The target was ATP synthase subunit delta from an Ignavibacteriaceae bacterium.

Target sequence, which may be one domain of the protein: MADYKVSYRYANSLLDLALEKKMIDSISSDMEFLQKTLKENPALKRALSNPVIKSHLKIKLIDEIFKDKVDNETIGYLKFLVKKGRENLLDNIVSAFLEIKDDHLGIANVEVVVASQLSGEQIESLRKKFEAYLNKKVRLNIIIDEKIIGGFVAKVKDTVFDASIRHQLQLLKKQLIQGGAILN

Starting minibinder sequence: DIDLRIAIKRMEILLALLLDEIERLYDEFDGGDDEERERLDEAMEIFVDVLIIYVRAVFEFREEEDDDQ

Predicted starting complex, target first:
């Protein structure tokens, strides 16, 4: 929770830099590369977050690994995080930046969980319905989960809509009917 | 291809085990012997150098897979 707020602040700072330098596309591509690199190299992610490793070694890691892979502005930002002692939040900062950047560009990310695969026509129809409802461009992520009993569940980070609100109310109602199990 | 994937996986495991051991030695080290501390610091520097070489090799492996697609 505190880490989330700090990560959001650093991500907003990166977005401000990207806007000032007119480098949103380049820095966004670099952040996606960083996210992939940390996912694919657990030892690297762990080393960057390790408090036993001294800052100058973390800076060496960043320089040697990313020097020819990302823009110098991105490298400078990563070194800034090390100097501020926030490199352990890097994964969170990268995720927050990509979310905030989509917000700035007017793109809503909608995750839809369905019981079975949708046709291309169904996907396009669903995307257009969300675009009309949210008044934004929509990026759909479809997840198939056979355990869902009928219909679908949709999640939108900015607002709680339809199925997720209804589901939460149903869960609360069920718990209240069961005689106050929640109160304990 | 398959042999390289196995080698990469083995190196990732080795790097994790080496970092575990170095962390353990730092935790056991209670600040007494400057010479021992210096040896641990040198071990960590070597670990970082190996990690750099490993990550660069992973980059090349991933690029070759993408180009072959």

All structures and effects on binding were computed rather than measured.

The first step made the replacement R56K in binder helix 2, where the arginine had rested against target E64, forming a salt bridge with its side chain and a hydrogen bond to its backbone. With R56K present, the binder's hold on the target was predicted to stay about the same, and the starting sequence remained the working design. Lysine kept the packing and the salt bridge, suggesting that the lost hydrogen bond was dispensable.

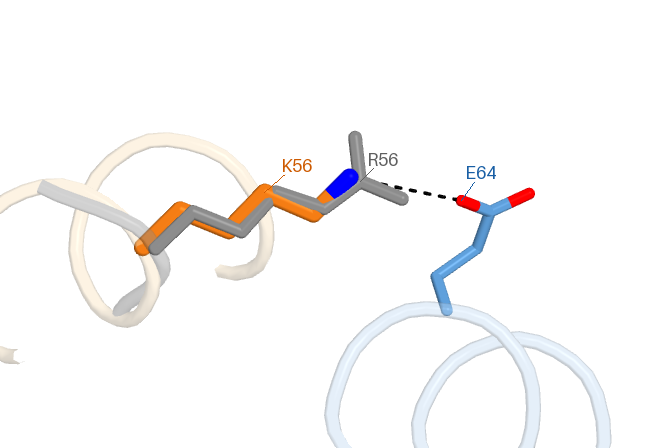
Binder replacement R56K beside target E64, with the old side chain in gray, the new one in orange and the target residue in blue. The close-ups each come from a single predicted structure, whose polar contacts are dashed; only those that persist from model to model count as bonds in the text.

F59K and E63Y came together in helix 2. Binder F59 had lain against target F33, T37, I65 and K69, and binder E63 had paired with that same lysine. The variant was predicted to engage the target about as tightly as the working design and was not kept. Binder K59 sat near the like charge of target K69, while the tyrosine found no lasting partner. New packing elsewhere, on target A47, V52 and I53, may have offset the losses.

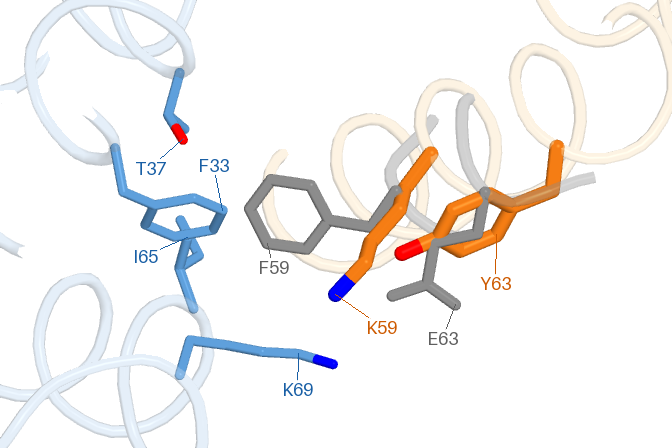
Binder replacements F59K and E63Y with target F33, T37, I65 and K69.

The next step combined K9R, at a helix 1 position without steady target contact, with R62K in helix 2, where arginine had formed a salt bridge to target E40. Carrying both, the binder was expected to bind like the working design, which was retained. Binder R9 likewise lacked a steady partner, and K62 leaned on target E40 without the bridge, so that ion pair probably contributed little.

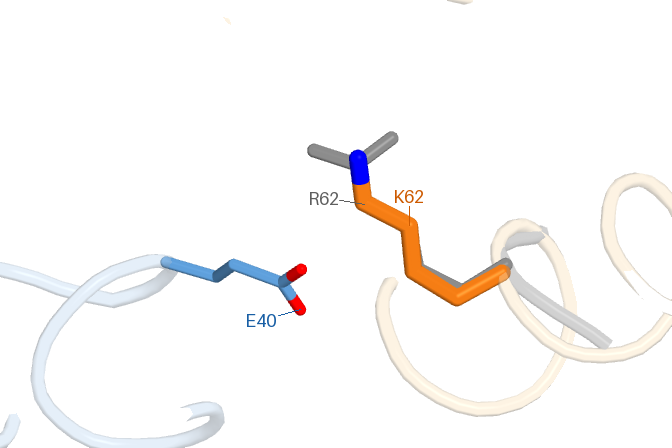
Binder replacement R62K beside target E40.

E12D in helix 1 was paired with F47H in helix 2. Binder E12 had touched target P42 and hydrogen-bonded to the backbone of A43, whereas binder F47 had only grazed target A47. In the predictions, this variant performed like the working design and was set aside. Aspartate preserved the glutamate's contacts and histidine made no persistent ones, so little seemed to have changed at either site.

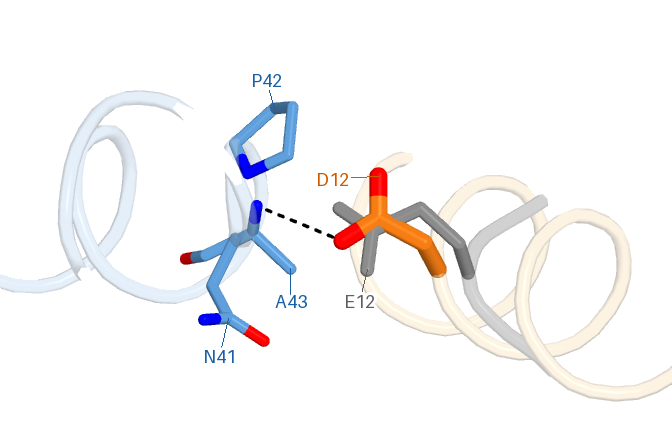
Binder replacement E12D with target N41, P42 and A43.

E12R and D20Y replaced acidic residues of helix 1, the former in contact with target P42 and A43 and the latter salt-bridged to target R46. With these replacements, predicted binding came out far weaker than for the working design, and both were discarded. The binder could not be placed reliably on the target. Removing negative charge and adding positive charge near target R46 may have been responsible, although neither replacement was tested alone.

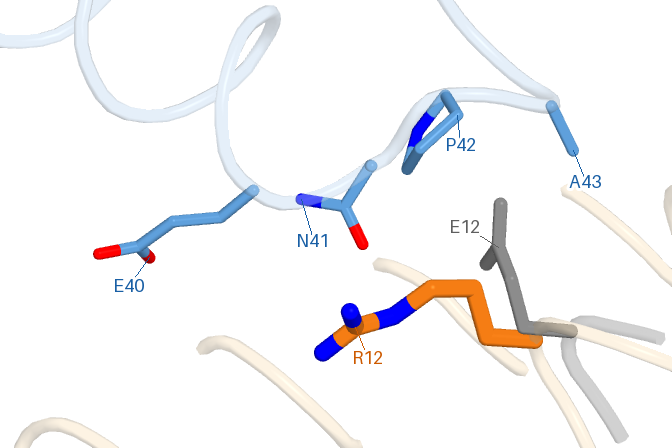
Binder replacement E12R with target E40, N41, P42 and A43.

Another step joined L15D in helix 1 to E63A in helix 2. The leucine had rested on target A43, and the glutamate had paired with target K69. With both replacements present, the binder's hold was predicted to loosen, and the working design stood. No dependable bound structure emerged. Since binder E63 had been replaced earlier without an overall penalty, the likelier cause was a charge introduced at a nonpolar contact.

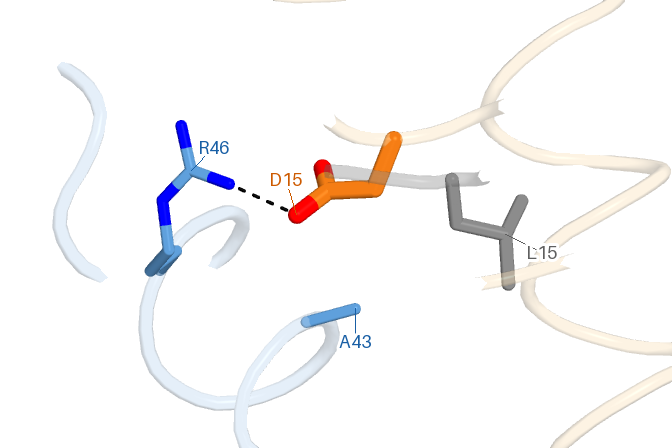
Binder replacement L15D with target A43 and R46.

E12N alone exchanged the helix 1 glutamate beside target P42 and A43 for a neutral amide. The modelled binder engaged the target about as tightly as the working design did, and the replacement was not adopted. Asparagine kept those contacts and also reached target N41, although salt bridges to target R46 and E64 were lost elsewhere. A negative charge at binder position 12 thus appeared unnecessary.

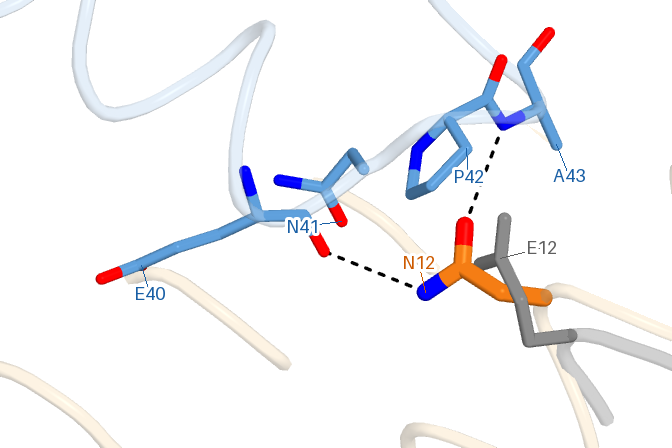
Binder replacement E12N with target E40, N41, P42 and A43.

L51Y altered a helix 2 leucine that had nestled among target A43, L44 and L61. Carrying L51Y, the binder was predicted to bind far worse than the working design, and the tyrosine was rejected. There was no trustworthy model of the complex to inspect, but a bulky ring with a polar hydroxyl probably fitted this hydrophobic patch poorly.

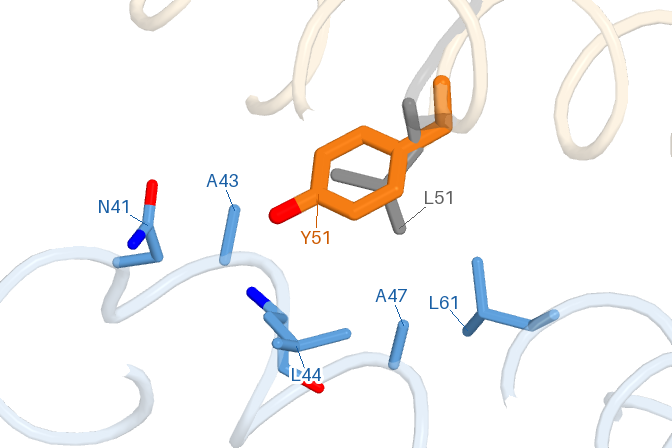
Binder replacement L51Y with target N41, A43, L44, A47 and L61.

L19A in helix 1 was tested with V58D in helix 2. Binder L19 had lain along target R46, while binder V58 had just brushed target N41. The binder bearing both underperformed the working design in the predictions and was dropped. Its position on the target was uncertain. Lost packing from the leucine, the cost of partly burying an aspartate, or both could have accounted for the decline.

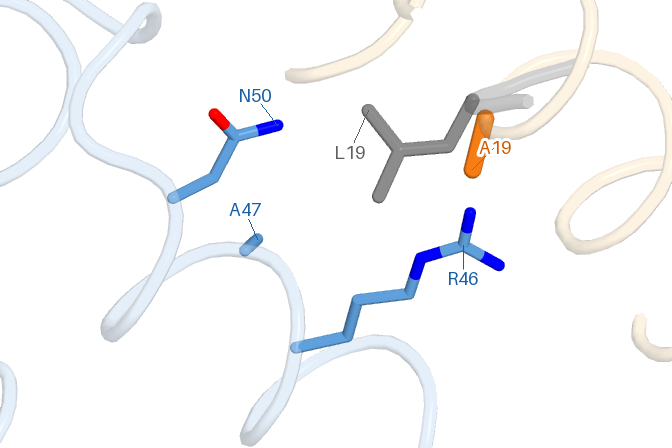
Binder replacement L19A with target R46, A47 and N50.

M44Q changed a helix 2 methionine that had leaned on target I53. With M44Q, computed binding came out stronger than for the working design, and the variant took its place. Glutamine kept the contact with target I53, added one with L57 and hydrogen-bonded to the backbone of target V52 and K54. Binder F47 also settled against target A47 and I53, and binder L19 against I53. The amide probably helped by satisfying exposed backbone groups while retaining much of methionine's reach.

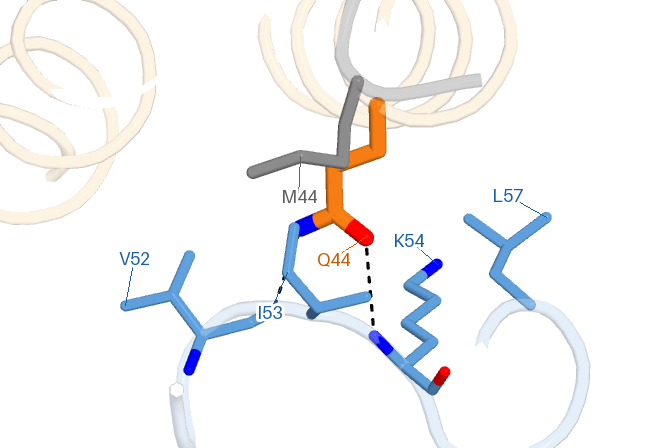
Binder replacement M44Q with target V52, I53, K54 and L57.

On this background, V55E and R62L were introduced into helix 2. The valine had sat among target N41, L44 and I65, and the arginine had packed and paired with target E40. With both replacements present, the binder's hold was expected to loosen greatly, and neither was kept. No reliable binding arrangement was found. Given the earlier tolerance for losing the bridge to target E40, a carboxylate in the valine's largely hydrophobic site was the more plausible cause.

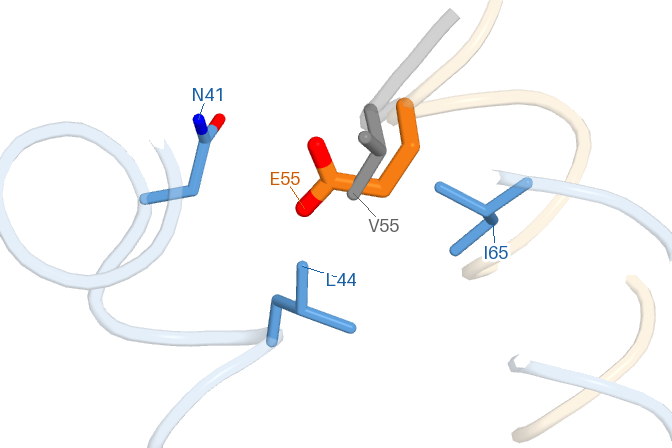
Binder replacement V55E with target N41, L44 and I65.

I13R, at a helix 1 position lacking steady target contact, was combined with R62M, which again removed the arginine paired with target E40. The binder bearing both was predicted to engage the target more tightly than the working design, and both were carried forward. Methionine lay against target E40 without a salt bridge, binder R13 found no regular partner, and binder R37 approached the like charge of target K54. These contacts did not explain the gain, and neither replacement could be credited alone.

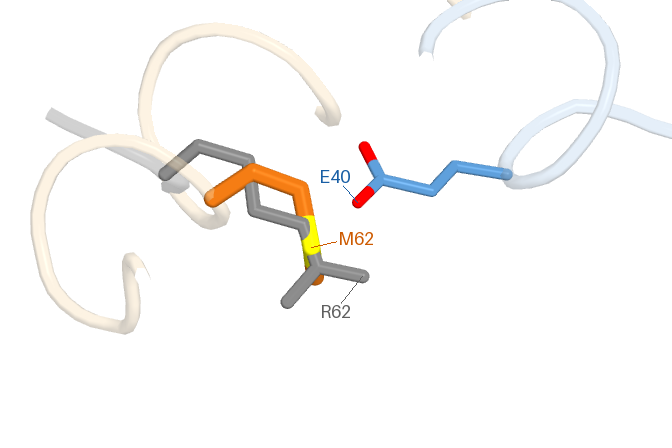
Binder replacement R62M beside target E40.

F47K and D49W followed in helix 2, where the phenylalanine had covered target A47 and I53 and the aspartate had formed a salt bridge with target K60. Carrying this pair, the binder was computed to bind far worse than the working design, which was left unchanged. The complex could not be modelled with confidence. Either a charge on the nonpolar patch or a large indole in place of the lysine's partner might have disrupted it.

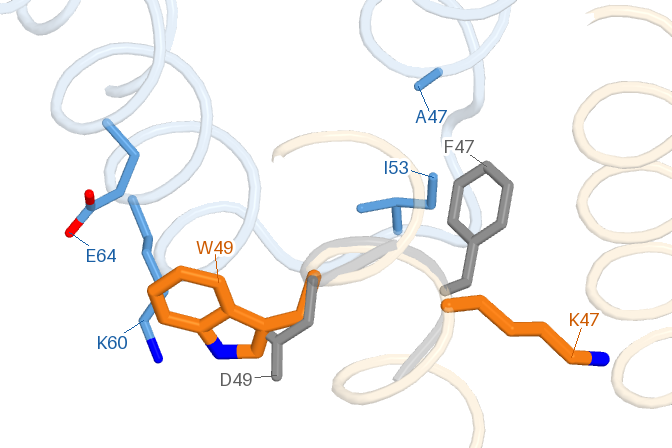
Binder replacements D49W and F47K with target A47, I53, K60 and E64.

L51V shortened the helix 2 leucine that contacted target A43, L44 and L61. The binder bearing it performed like the working design in the predictions, and leucine was retained. Valine still reached target L44 and L61, while binder Y54 took up contact with target A43. Together with the tyrosine result, this suggested a site that accepted a smaller aliphatic group more readily than a large, partly polar one.

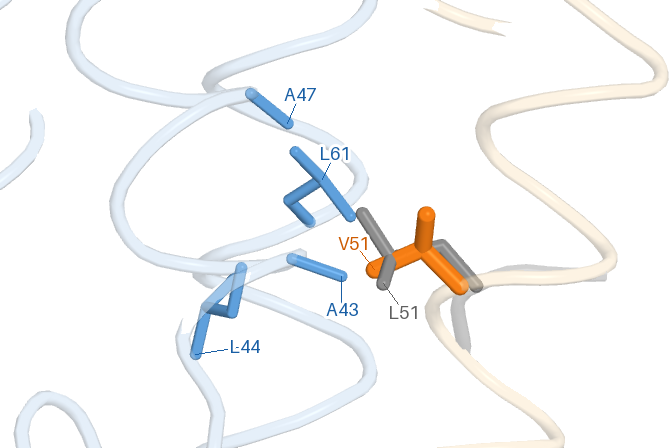
Binder replacement L51V with target A43, L44, A47 and L61.

F59M removed the helix 2 ring that had rested on target F33, T37, I65 and K69. With F59M, predicted binding came out about equal to that of the working design, and the replacement was not taken up. Methionine touched only target F33 and T37. As with the earlier lysine variant, the ring's broad contact appeared not to be essential.

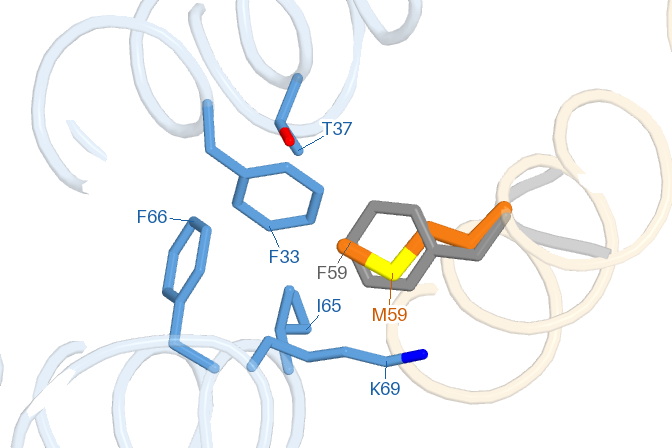
Binder replacement F59M with target F33, T37, I65, F66 and K69.

L19N and R56N placed an asparagine in each helix. Binder L19 had contacted target R46 and I53, and binder R56 had held target E64 by a salt bridge and a backbone hydrogen bond. With both present, the binder's predicted hold stayed much the same, so the working design was kept. Binder N19 merely skimmed target N50, and binder N56 did the same at target E64 and I65. The salt bridges from helix 1 to target R46 also disappeared, implying that these charged contacts were secondary.

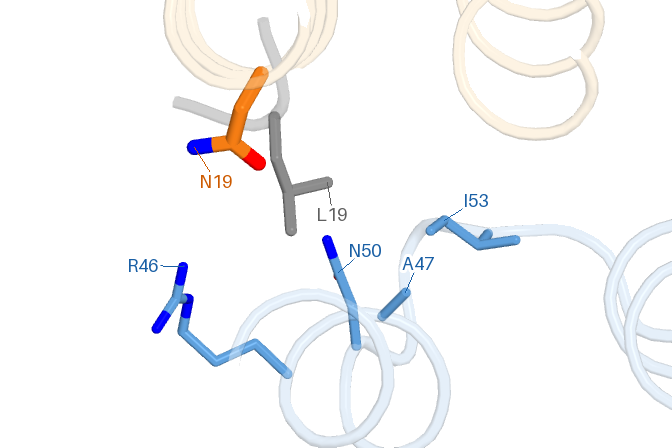
Binder replacement L19N with target R46, A47, N50 and I53.

E23M in helix 1 accompanied D49N in helix 2. The glutamate had paired with target R46 and had both touched and hydrogen-bonded to target N50, while the aspartate had paired with target K60. The modelled binder engaged the target more tightly than the working design did, and became the new working design. Binder M23 lay on target V52, binder N49 hydrogen-bonded to target K60, and binder I52 gained contact with target I65, although binder L15 and L19 lost their packing. Added nonpolar contact or a lower cost of desolvation may have helped, but the replacements were not separated.

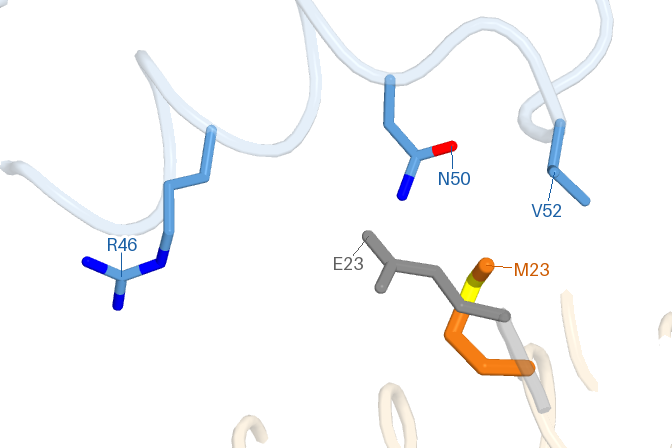
Binder replacement E23M with target R46, N50 and V52.

Y26N replaced the helix 1 tyrosine that had rested on target V52. Carrying Y26N, the binder was predicted to bind like the working design, and tyrosine stayed. Asparagine still touched target V52, suggesting that this contact did not require an aromatic ring.

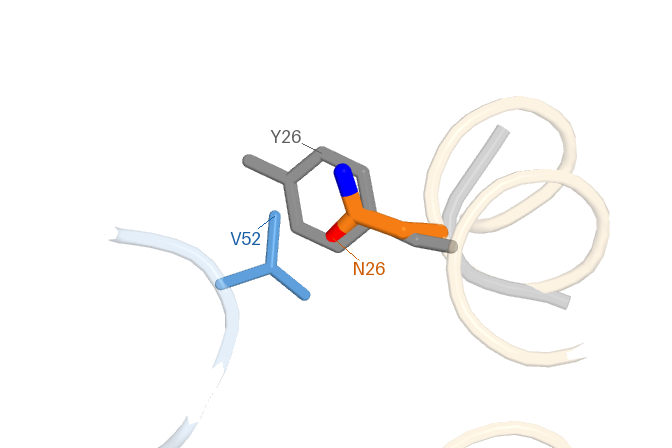
Binder replacement Y26N beside target V52.

The best design overall carried I13R, E23M, M44Q, D49N and R62M. Its interface was modelled with confidence, and it was predicted to bind far better than the starting design.

Final binder sequence: DIDLRIAIKRMERLLALLLDEIMRLYDEFDGGDDEERERLDEAQEIFVNVLIIYVRAVFEFMEEEDDDQ

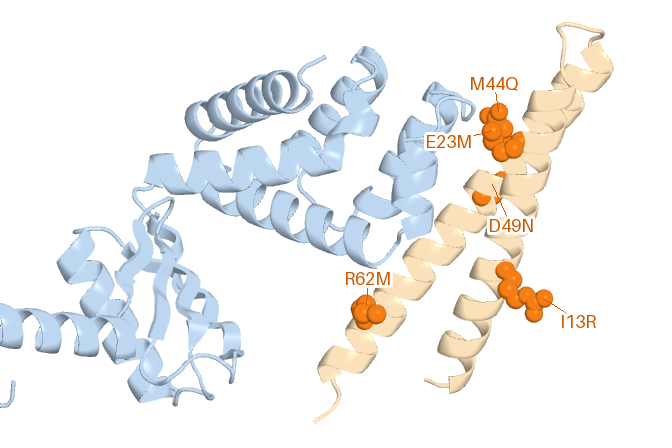
The whole final complex, with the target in pale blue, the binder in pale orange and the side chains that differ from the start as orange spheres.

Taken together, the predictions favored an interface carried mainly by binder helix 2, with hydrophobic F47, V48, L51, I52 and V55 covering target A43, L44, A47, I53, L57, L61 and I65. Binder position 51 suited leucine or valine but not tyrosine. The only gain traced to a single replacement came from glutamine at binder position 44, which combined packing with hydrogen bonds to the backbone of target V52 and K54. Methionines at binder positions 23 and 62 and asparagine at 49 were also favored, though each arrived as part of a pair. Binder positions 26, 56 and 59 were more permissive, position 12 accepted an acid or a small amide, and several salt bridges appeared expendable.

Besides tyrosine at 51, the predictions disfavored variants that put charge at the binder's nonpolar positions 15, 47, 55 or 58, or that combined arginine at 12 with tyrosine at 20, although all of these involved paired replacements. The preferred binder kept its central face nonpolar and closely fitted, with neutral hydrogen-bonding side chains alongside it.